# Mutating a minibinder against a Haloplanus aerogenes phosphatase

The target was a phosphatase from Haloplanus aerogenes.

Target sequence: MDHQTMINSFKRSVLAPVADDLYLGNQLAAESRYHDRRFDHVLTVSHAKAPLTTVHRPLQDNERVDQGAFTEAVKTARTLFRPSGSVLIHCAAGISRSPTVVATALTAERHVRSFELAIEMVRDSRPHVSPHPALLQCAEQYLNESIDRNAVQGTSLRVRAIRTVREINRWRSTPQKS

Starting binder: MLSERDREEILEEIQDRAFEILDDYEDEDGEPVSDEREDEFFAGLAMAFLDGEIDADRILDRAIRRFR

The two are predicted to dock like this:
Amino acid sequence: MDHQTMINSFKRSVLAPVADDLYLGNQLAAESRYHDRRFDHVLTVSHAKAPLTTVHRPLQDNERVDQGAFTEAVKTARTLFRPSGSVLIHCAAGISRSPTVVATALTAERHVRSFELAIEMVRDSRPHVSPHPALLQCAEQYLNESIDRNAVQGTSLRVRAIRTVREINRWRSTPQKS
Amino acid sequence: MLSERDREEILEEIQDRAFEILDDYEDEDGEPVSDEREDEFFAGLAMAFLDGEIDADRILDRAIRRFR
């Protein structure tokens, strides 16, 4: 296997349909060379723009995220939901910033009855979604409602579940001593 | 032995974390990572994985050290 084939194994676009004409993705979803899907609007909420970006609302994925920046990203997403046409909302990995913006916008537009259900809707297509706690705080302030953190935080729990399944599959052939 | 599903989950986690690490990167001029540097980073991840390392933290740590 050559190095380019190995690199390509680690560089895959994530393009997750969330609702009619609404997509979530990673960085590569906003680059036309990794898929043939067209979008009328591409909202980028990562630090770096992407080649297909039409609107850039960068967000930090840490404790320093600005509430004003989050509010502007959500307002932009809500504006983009209203016209006909396809919308991609993405960040670097598609697991924290863009899912939180999408879920907040869907909840604010009343497409779902709660933020937790919006996250479940997103997780149907992007199971690894794991919003940063600081972004959840921004969403709580925007929506003026509590978010059940245990219901929505998740990558570490999913990794633990994967590792647990892996250990179960190994036990039948490998005692712990060698 | 890892199942095909378990291998895919580890690779997806490594990819996700790699893109987040690279999105935080700025060079001395404040510019984001170049495509060439991005490919070097992913090549480092692939090398660690092929060497048999399956711990995502260790794979990422090795790639970060080579990146500098």

All structures and effects described here are predictions from a structural model, plausible but never checked by experiment.

1. D23->L/A56->I was expected to hurt badly, and the model could not place the variant reliably. In the parent, D23 on the binder's first helix formed a salt bridge with target R97 and hydrogen bonds to the backbone of target H47 and A48. A leucine side chain can do neither, a likely cause, although the third-helix mutation, at a position that had only grazed target R163, may have contributed.

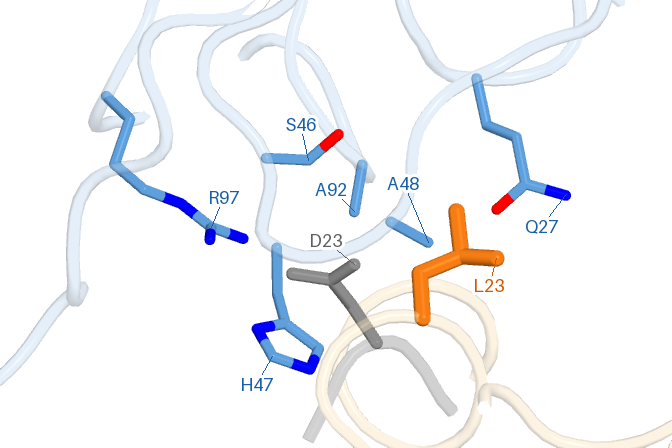
D23->L on the parent's pose near target H47, A48 and R97, with the old side chain gray, the new one orange and target residues blue. Each close-up shows one of several predicted models, with close polar atoms joined by dashes; the text follows the consensus of the predictions, so the two can differ.

2. With D23->Q/D39->E, predicted affinity was far lower, again without a dependable binding mode. Glutamine is polar, but longer than aspartate and lacking the charge that paired with target R97. On the second helix, glutamate kept the charge with which D39 had engaged target K11, but added length. Either change could have mattered.

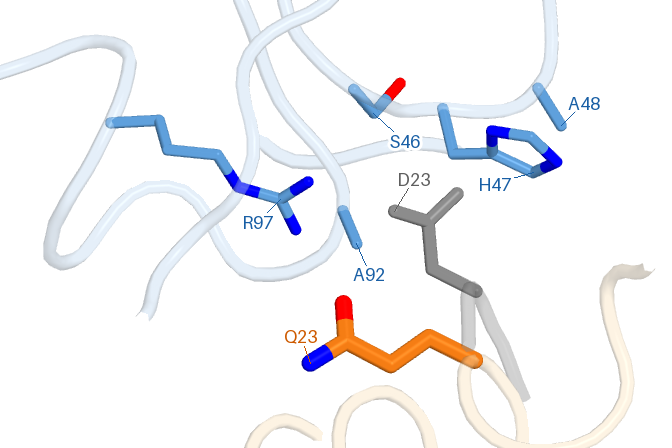
D23->Q on the parent's pose, near target H47, A48 and R97.

3. For L11->K/L50->M, the modelled interface improved. The new lysine on the first helix still lay against target F10 and also reached S9, despite approaching the positive R12. Its long hydrocarbon stem may replace leucine while leaving the charged tip in water. On the second helix, M50 touched target M6 more lightly than leucine had. The binder repositioned, bringing its R17 against target V165 and its D39 against target I7, while its L45 left target F10. Neither mutation could be credited alone, and this variant became the parent.

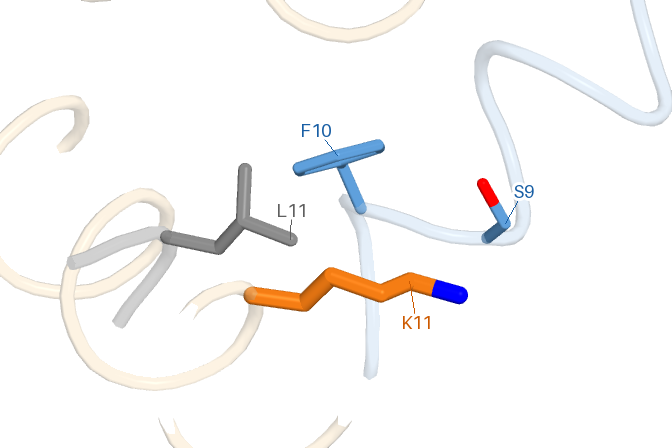
L11->K beside target S9 and F10.

4. D35->E/F42->L, both on the second helix, left predicted affinity about the same. The longer E35 made salt bridges with target K11 and R33, where aspartate had only brushed R33. L42 stayed against target K11 but exchanged F10 for I7. As the binder shifted, its E38 lost a salt bridge to target K11, so gains and losses may have cancelled. The parent was kept.

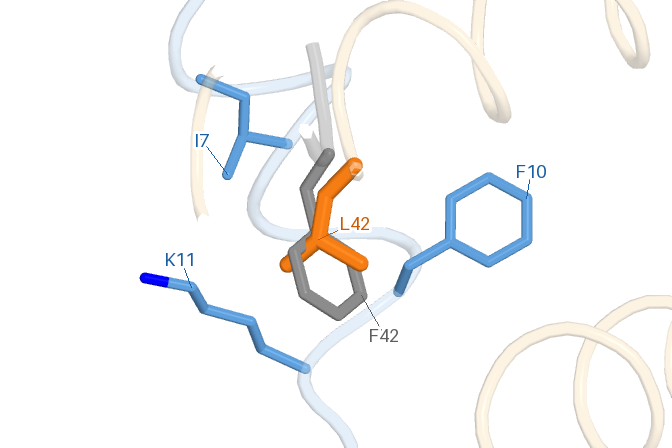
F42->L among target I7, F10 and K11.

5. After R17->F/D23->N, the modelled interface deteriorated sharply. F17, on the first helix, lay against target A161, I162 and V165 but gave up arginine's hydrogen bond to N169. N23 retained contact with target A92 while losing the R97 salt bridge and the backbone hydrogen bonds. Asparagine is nearly aspartate's size, which suggested that the charge mattered, although every replacement of D23 came with a second mutation.

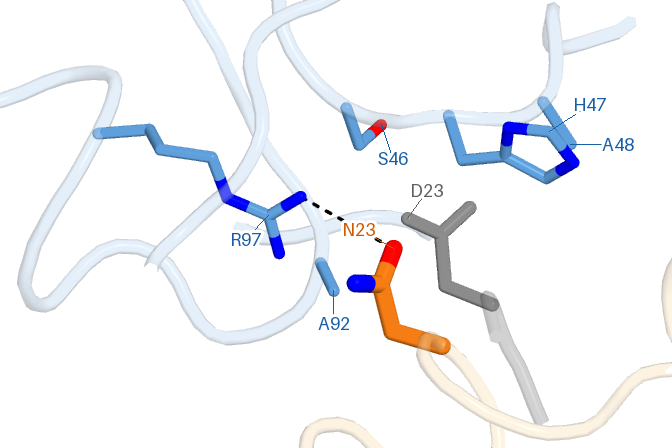
D23->N near target H47, A48, A92 and R97.

6. I14->T/F19->L, both on the first helix, was expected to help. Threonine, branched like isoleucine, maintained contact with target F10. L19 stayed against target L28 and A92, touching N26 instead of Q27. The smaller side chains may have let the binder settle differently: it moved, and its D35 and E38 gained salt bridges to target R33, though both were near the negative E31. Both mutations were carried forward in the new parent.

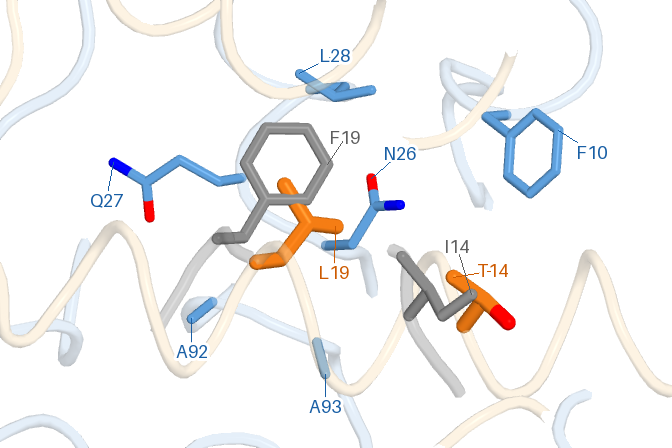
F19->L and I14->T, with target F10, N26, L28 and A92.

7. Predicted affinity was lower for Q15->E/E38->R. On the first helix, Q15 had nestled against target F10, K11 and R12 and hydrogen-bonded to the R12 backbone. Glutamate gained a salt bridge to R12 but lost that hydrogen bond and the K11 contact, perhaps because it lacks glutamine's amide donor. On the second helix, R38 reversed the parent's charge pattern, pairing with target E31 while facing the positive R33.

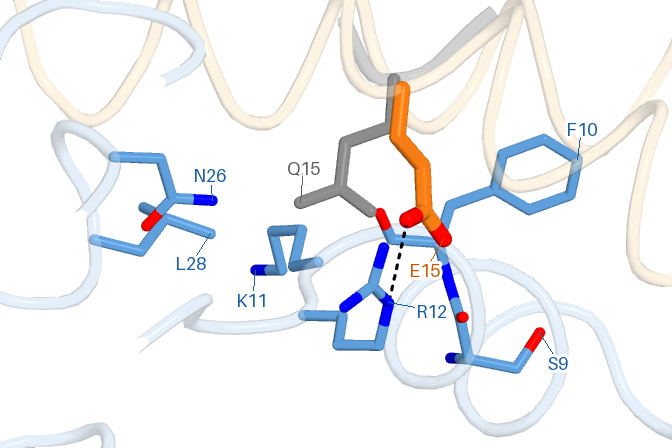
Q15->E near target F10, K11 and R12.

8. Q15->F/E38->S was expected to hurt severely. F15 kept glutamine's neighbours and added target L28, but its ring could not hydrogen-bond to the R12 backbone. S38 made no lasting contact, and in the altered pose binder D35 also lost its salt bridge to target R33. The added hydrophobic contact apparently could not repay these polar losses.

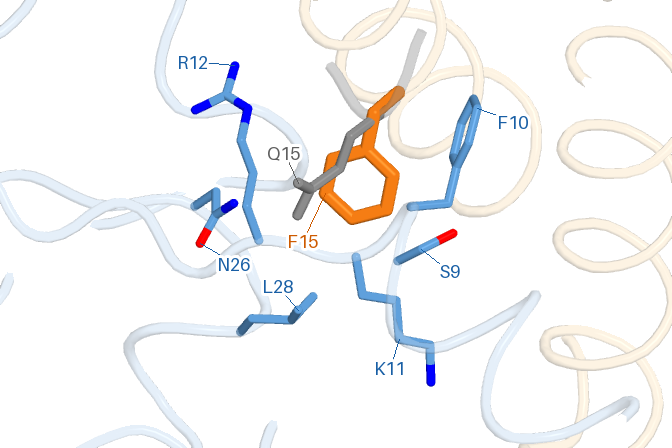
Q15->F near target F10, K11, R12 and L28.

9. R17->Q/I21->M made little difference to the modelled interface, so the parent stayed. In this parent, R17 only skimmed target A161, I162 and V165, and glutamine had no persistent partner. M21 exchanged isoleucine's contact with target V165 for one with W171. This edge of the first helix seemed tolerant, probably because one hydrophobic contact could substitute for another.

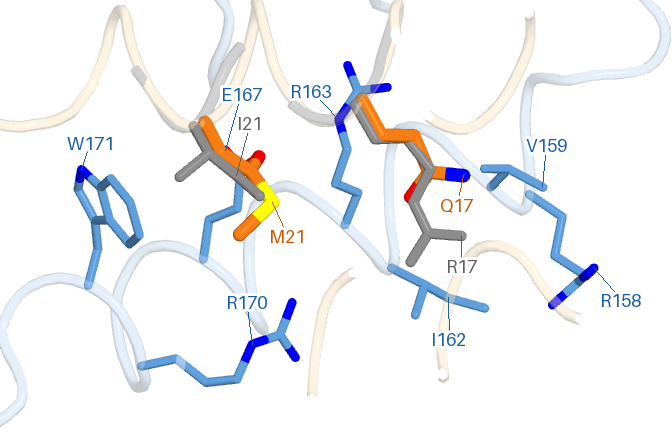
I21->M and R17->Q, with target I162 and W171.

10. With R17->Q/E38->R, predicted affinity was essentially unchanged, and the parent was retained. Q17 rested against target I162, while R38 again paired with target E31 and faced R33. With opposite charges side by side on the target, either sign can plausibly find a partner. Tolerance of R38 here pointed toward Q15->E as the main liability in variant 7.

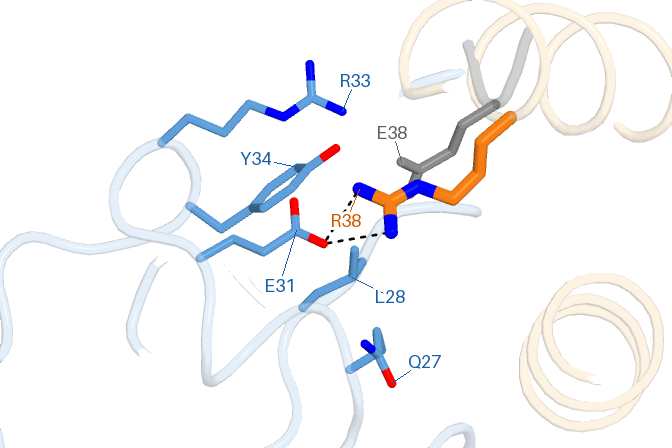
E38->R beside target E31 and R33.

11. The modelled interface deteriorated with E13->R/E20->K, both on the first helix. E13 had only grazed target R158 and A161, and arginine found no stable contact. E20 had formed a salt bridge with target R97 and a hydrogen bond to the A93 backbone. Lysine lost both and merely brushed target D61 and A92. Although glutamate sat near the negative D61, its bonds probably outweighed that repulsion.

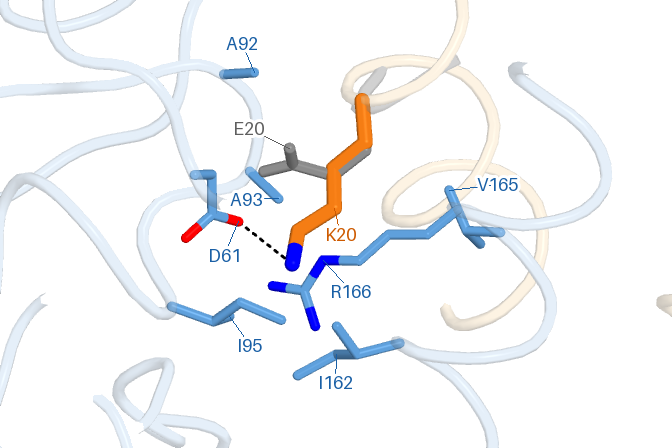
E20->K near target D61, A92 and A93.

12. Q15->I/L45->I gave much lower predicted affinity. I15 touched only target F10, losing K11, R12 and the backbone hydrogen bond. On the second helix, L45 had regained contact with target F10 in this parent, but isoleucine, which branches closer to the backbone, did not maintain it. Both losses may have counted, and the hydrogen bond had now disappeared with every replacement of Q15.

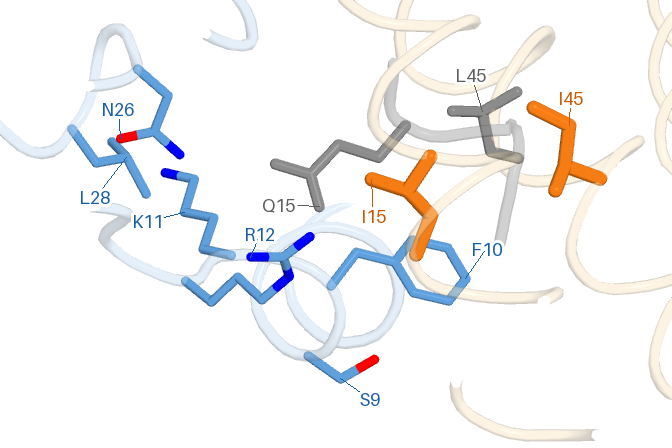
Q15->I and L45->I, with target F10, K11 and R12.

13. D16->N/L19->A was expected to hurt. On the first helix, D16 had formed salt bridges with target R126 and R158; asparagine still touched A93 but offered only a hydrogen bond to R126. A19 contacted target A92 and A93 but no longer reached N26 or L28. Lost charge, lost bulk or both could explain the decline, despite a new salt bridge from binder E12 to target R126.

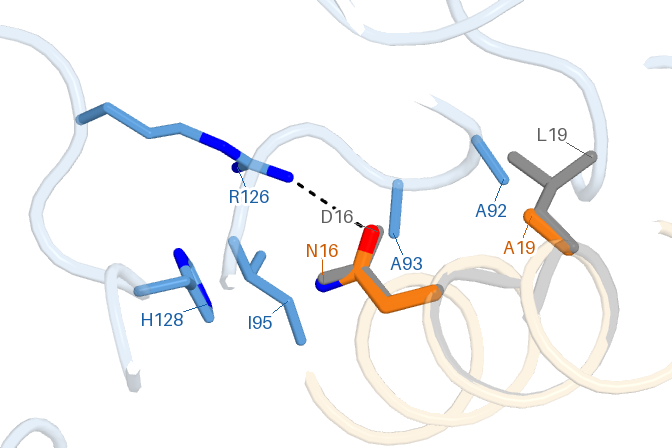
D16->N and L19->A near target A92, A93 and R126, with the parent laid onto the variant's pose.

14. For T14->Q/D57->E, predicted affinity fell steeply, and no trustworthy complex emerged. T14 had rested against target F10, where a longer polar side chain might fit less well than branched threonine or isoleucine. D57, on the third helix, had no regular target partner. The contacts did not explain so large an effect.

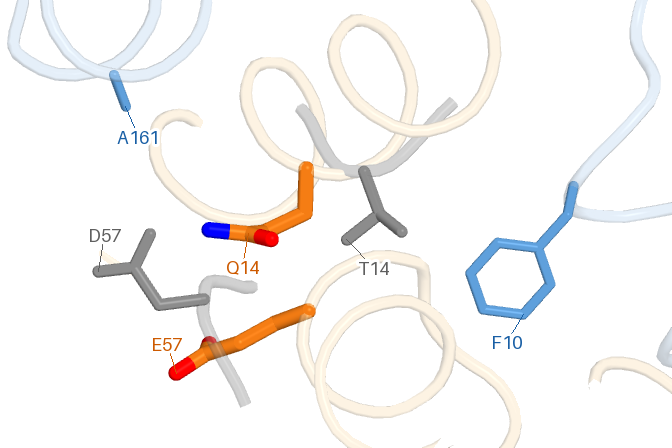
T14->Q and D57->E on the parent's pose, with target F10 and A161.

15. E8->M/E38->Y was expected neither to help nor to hurt, and the parent remained. M8, on the first helix, gave up a salt bridge to target R12 for a glancing touch. Y38 lightly contacted target Q27 and L28, shedding both glutamate's attraction to R33 and its repulsion from E31. These salt bridges appeared dispensable, perhaps because water competes well for such charges.

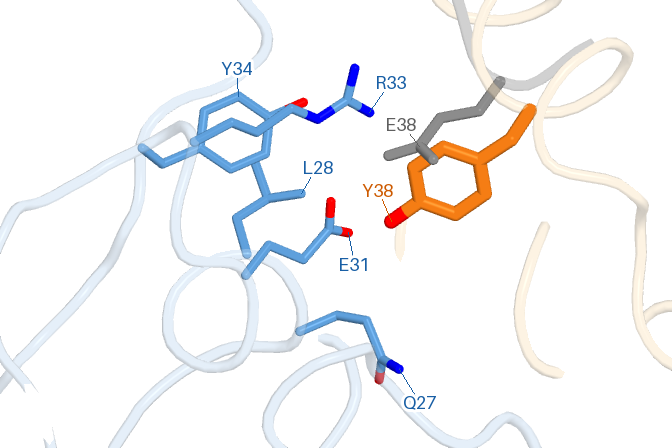
E38->Y near target Q27, L28, E31 and R33.

16. With D24->K/D39->L, the modelled interface deteriorated drastically, leaving the binder's placement uncertain. D24, on the first helix, had no consistent target contact, though lysine there reversed the charge. D39 had formed salt bridges with target K11 and R33, which leucine cannot make. Since the glutamate in variant 2 also accompanied a large loss, aspartate's length as well as its charge might matter, but neither variant isolated this position.

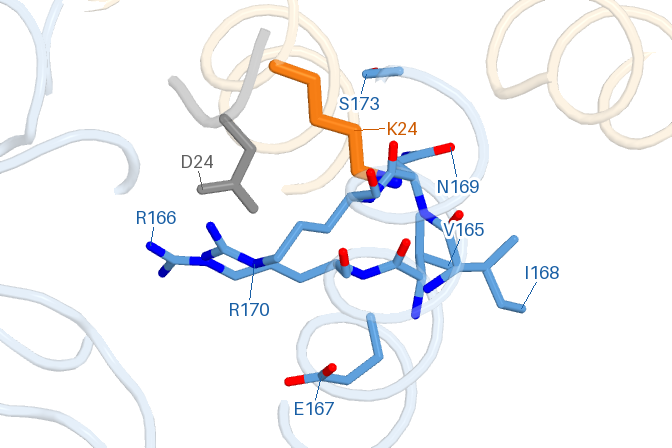
D24->K on the parent's pose, near target R166, N169 and R170.

The best design was variant 6, carrying L11->K/I14->T/F19->L/L50->M. Its interface was confidently modelled, and its predicted affinity was much higher than the starting binder's.

Final binder: MLSERDREEIKEETQDRALEILDDYEDEDGEPVSDEREDEFFAGLAMAFMDGEIDADRILDRAIRRFR

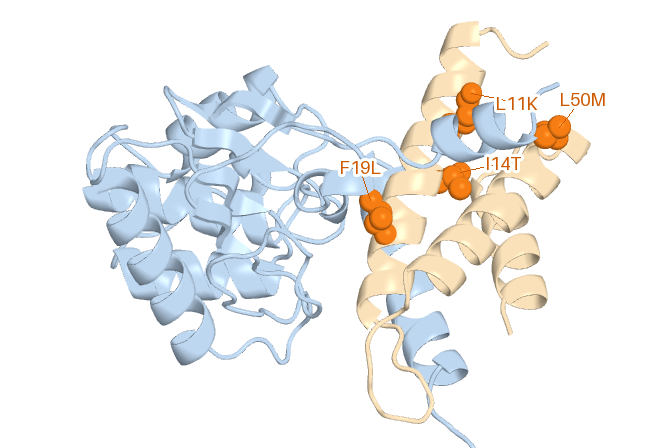
The final complex, with the target pale blue, the binder pale orange and side chains that differ from the start as orange spheres.

Because mutations came in pairs, the preference at any one position remained an inference. On the binder's first helix, the predictions favored acidic side chains facing the target's arginines: D23 and E20 at R97, and D16 at R126 and R158. They also favored hydrogen bonds to the target backbone, made by binder D23, E20 and Q15. On the second helix, they favored keeping the short, acidic D39 beside target K11 and R33.

For nonpolar contact, the predictions favored a medium-sized leucine at binder position 19, against target L28 and A92. Target F10 was surrounded by binder K11, T14, F42, L45, A46 and F49, while binder M50 met target M1, H3 and M6. Binder positions 8, 17, 21, 35, 38 and 42 tolerated at least some substitutions.

The changes to avoid, according to the predictions, were neutralizing or reversing the key acids, replacing Q15 with an acidic or hydrophobic residue, and possibly lengthening T14 or shrinking L19 to alanine. Extra hydrophobic contact did not appear to compensate for losing the polar anchors.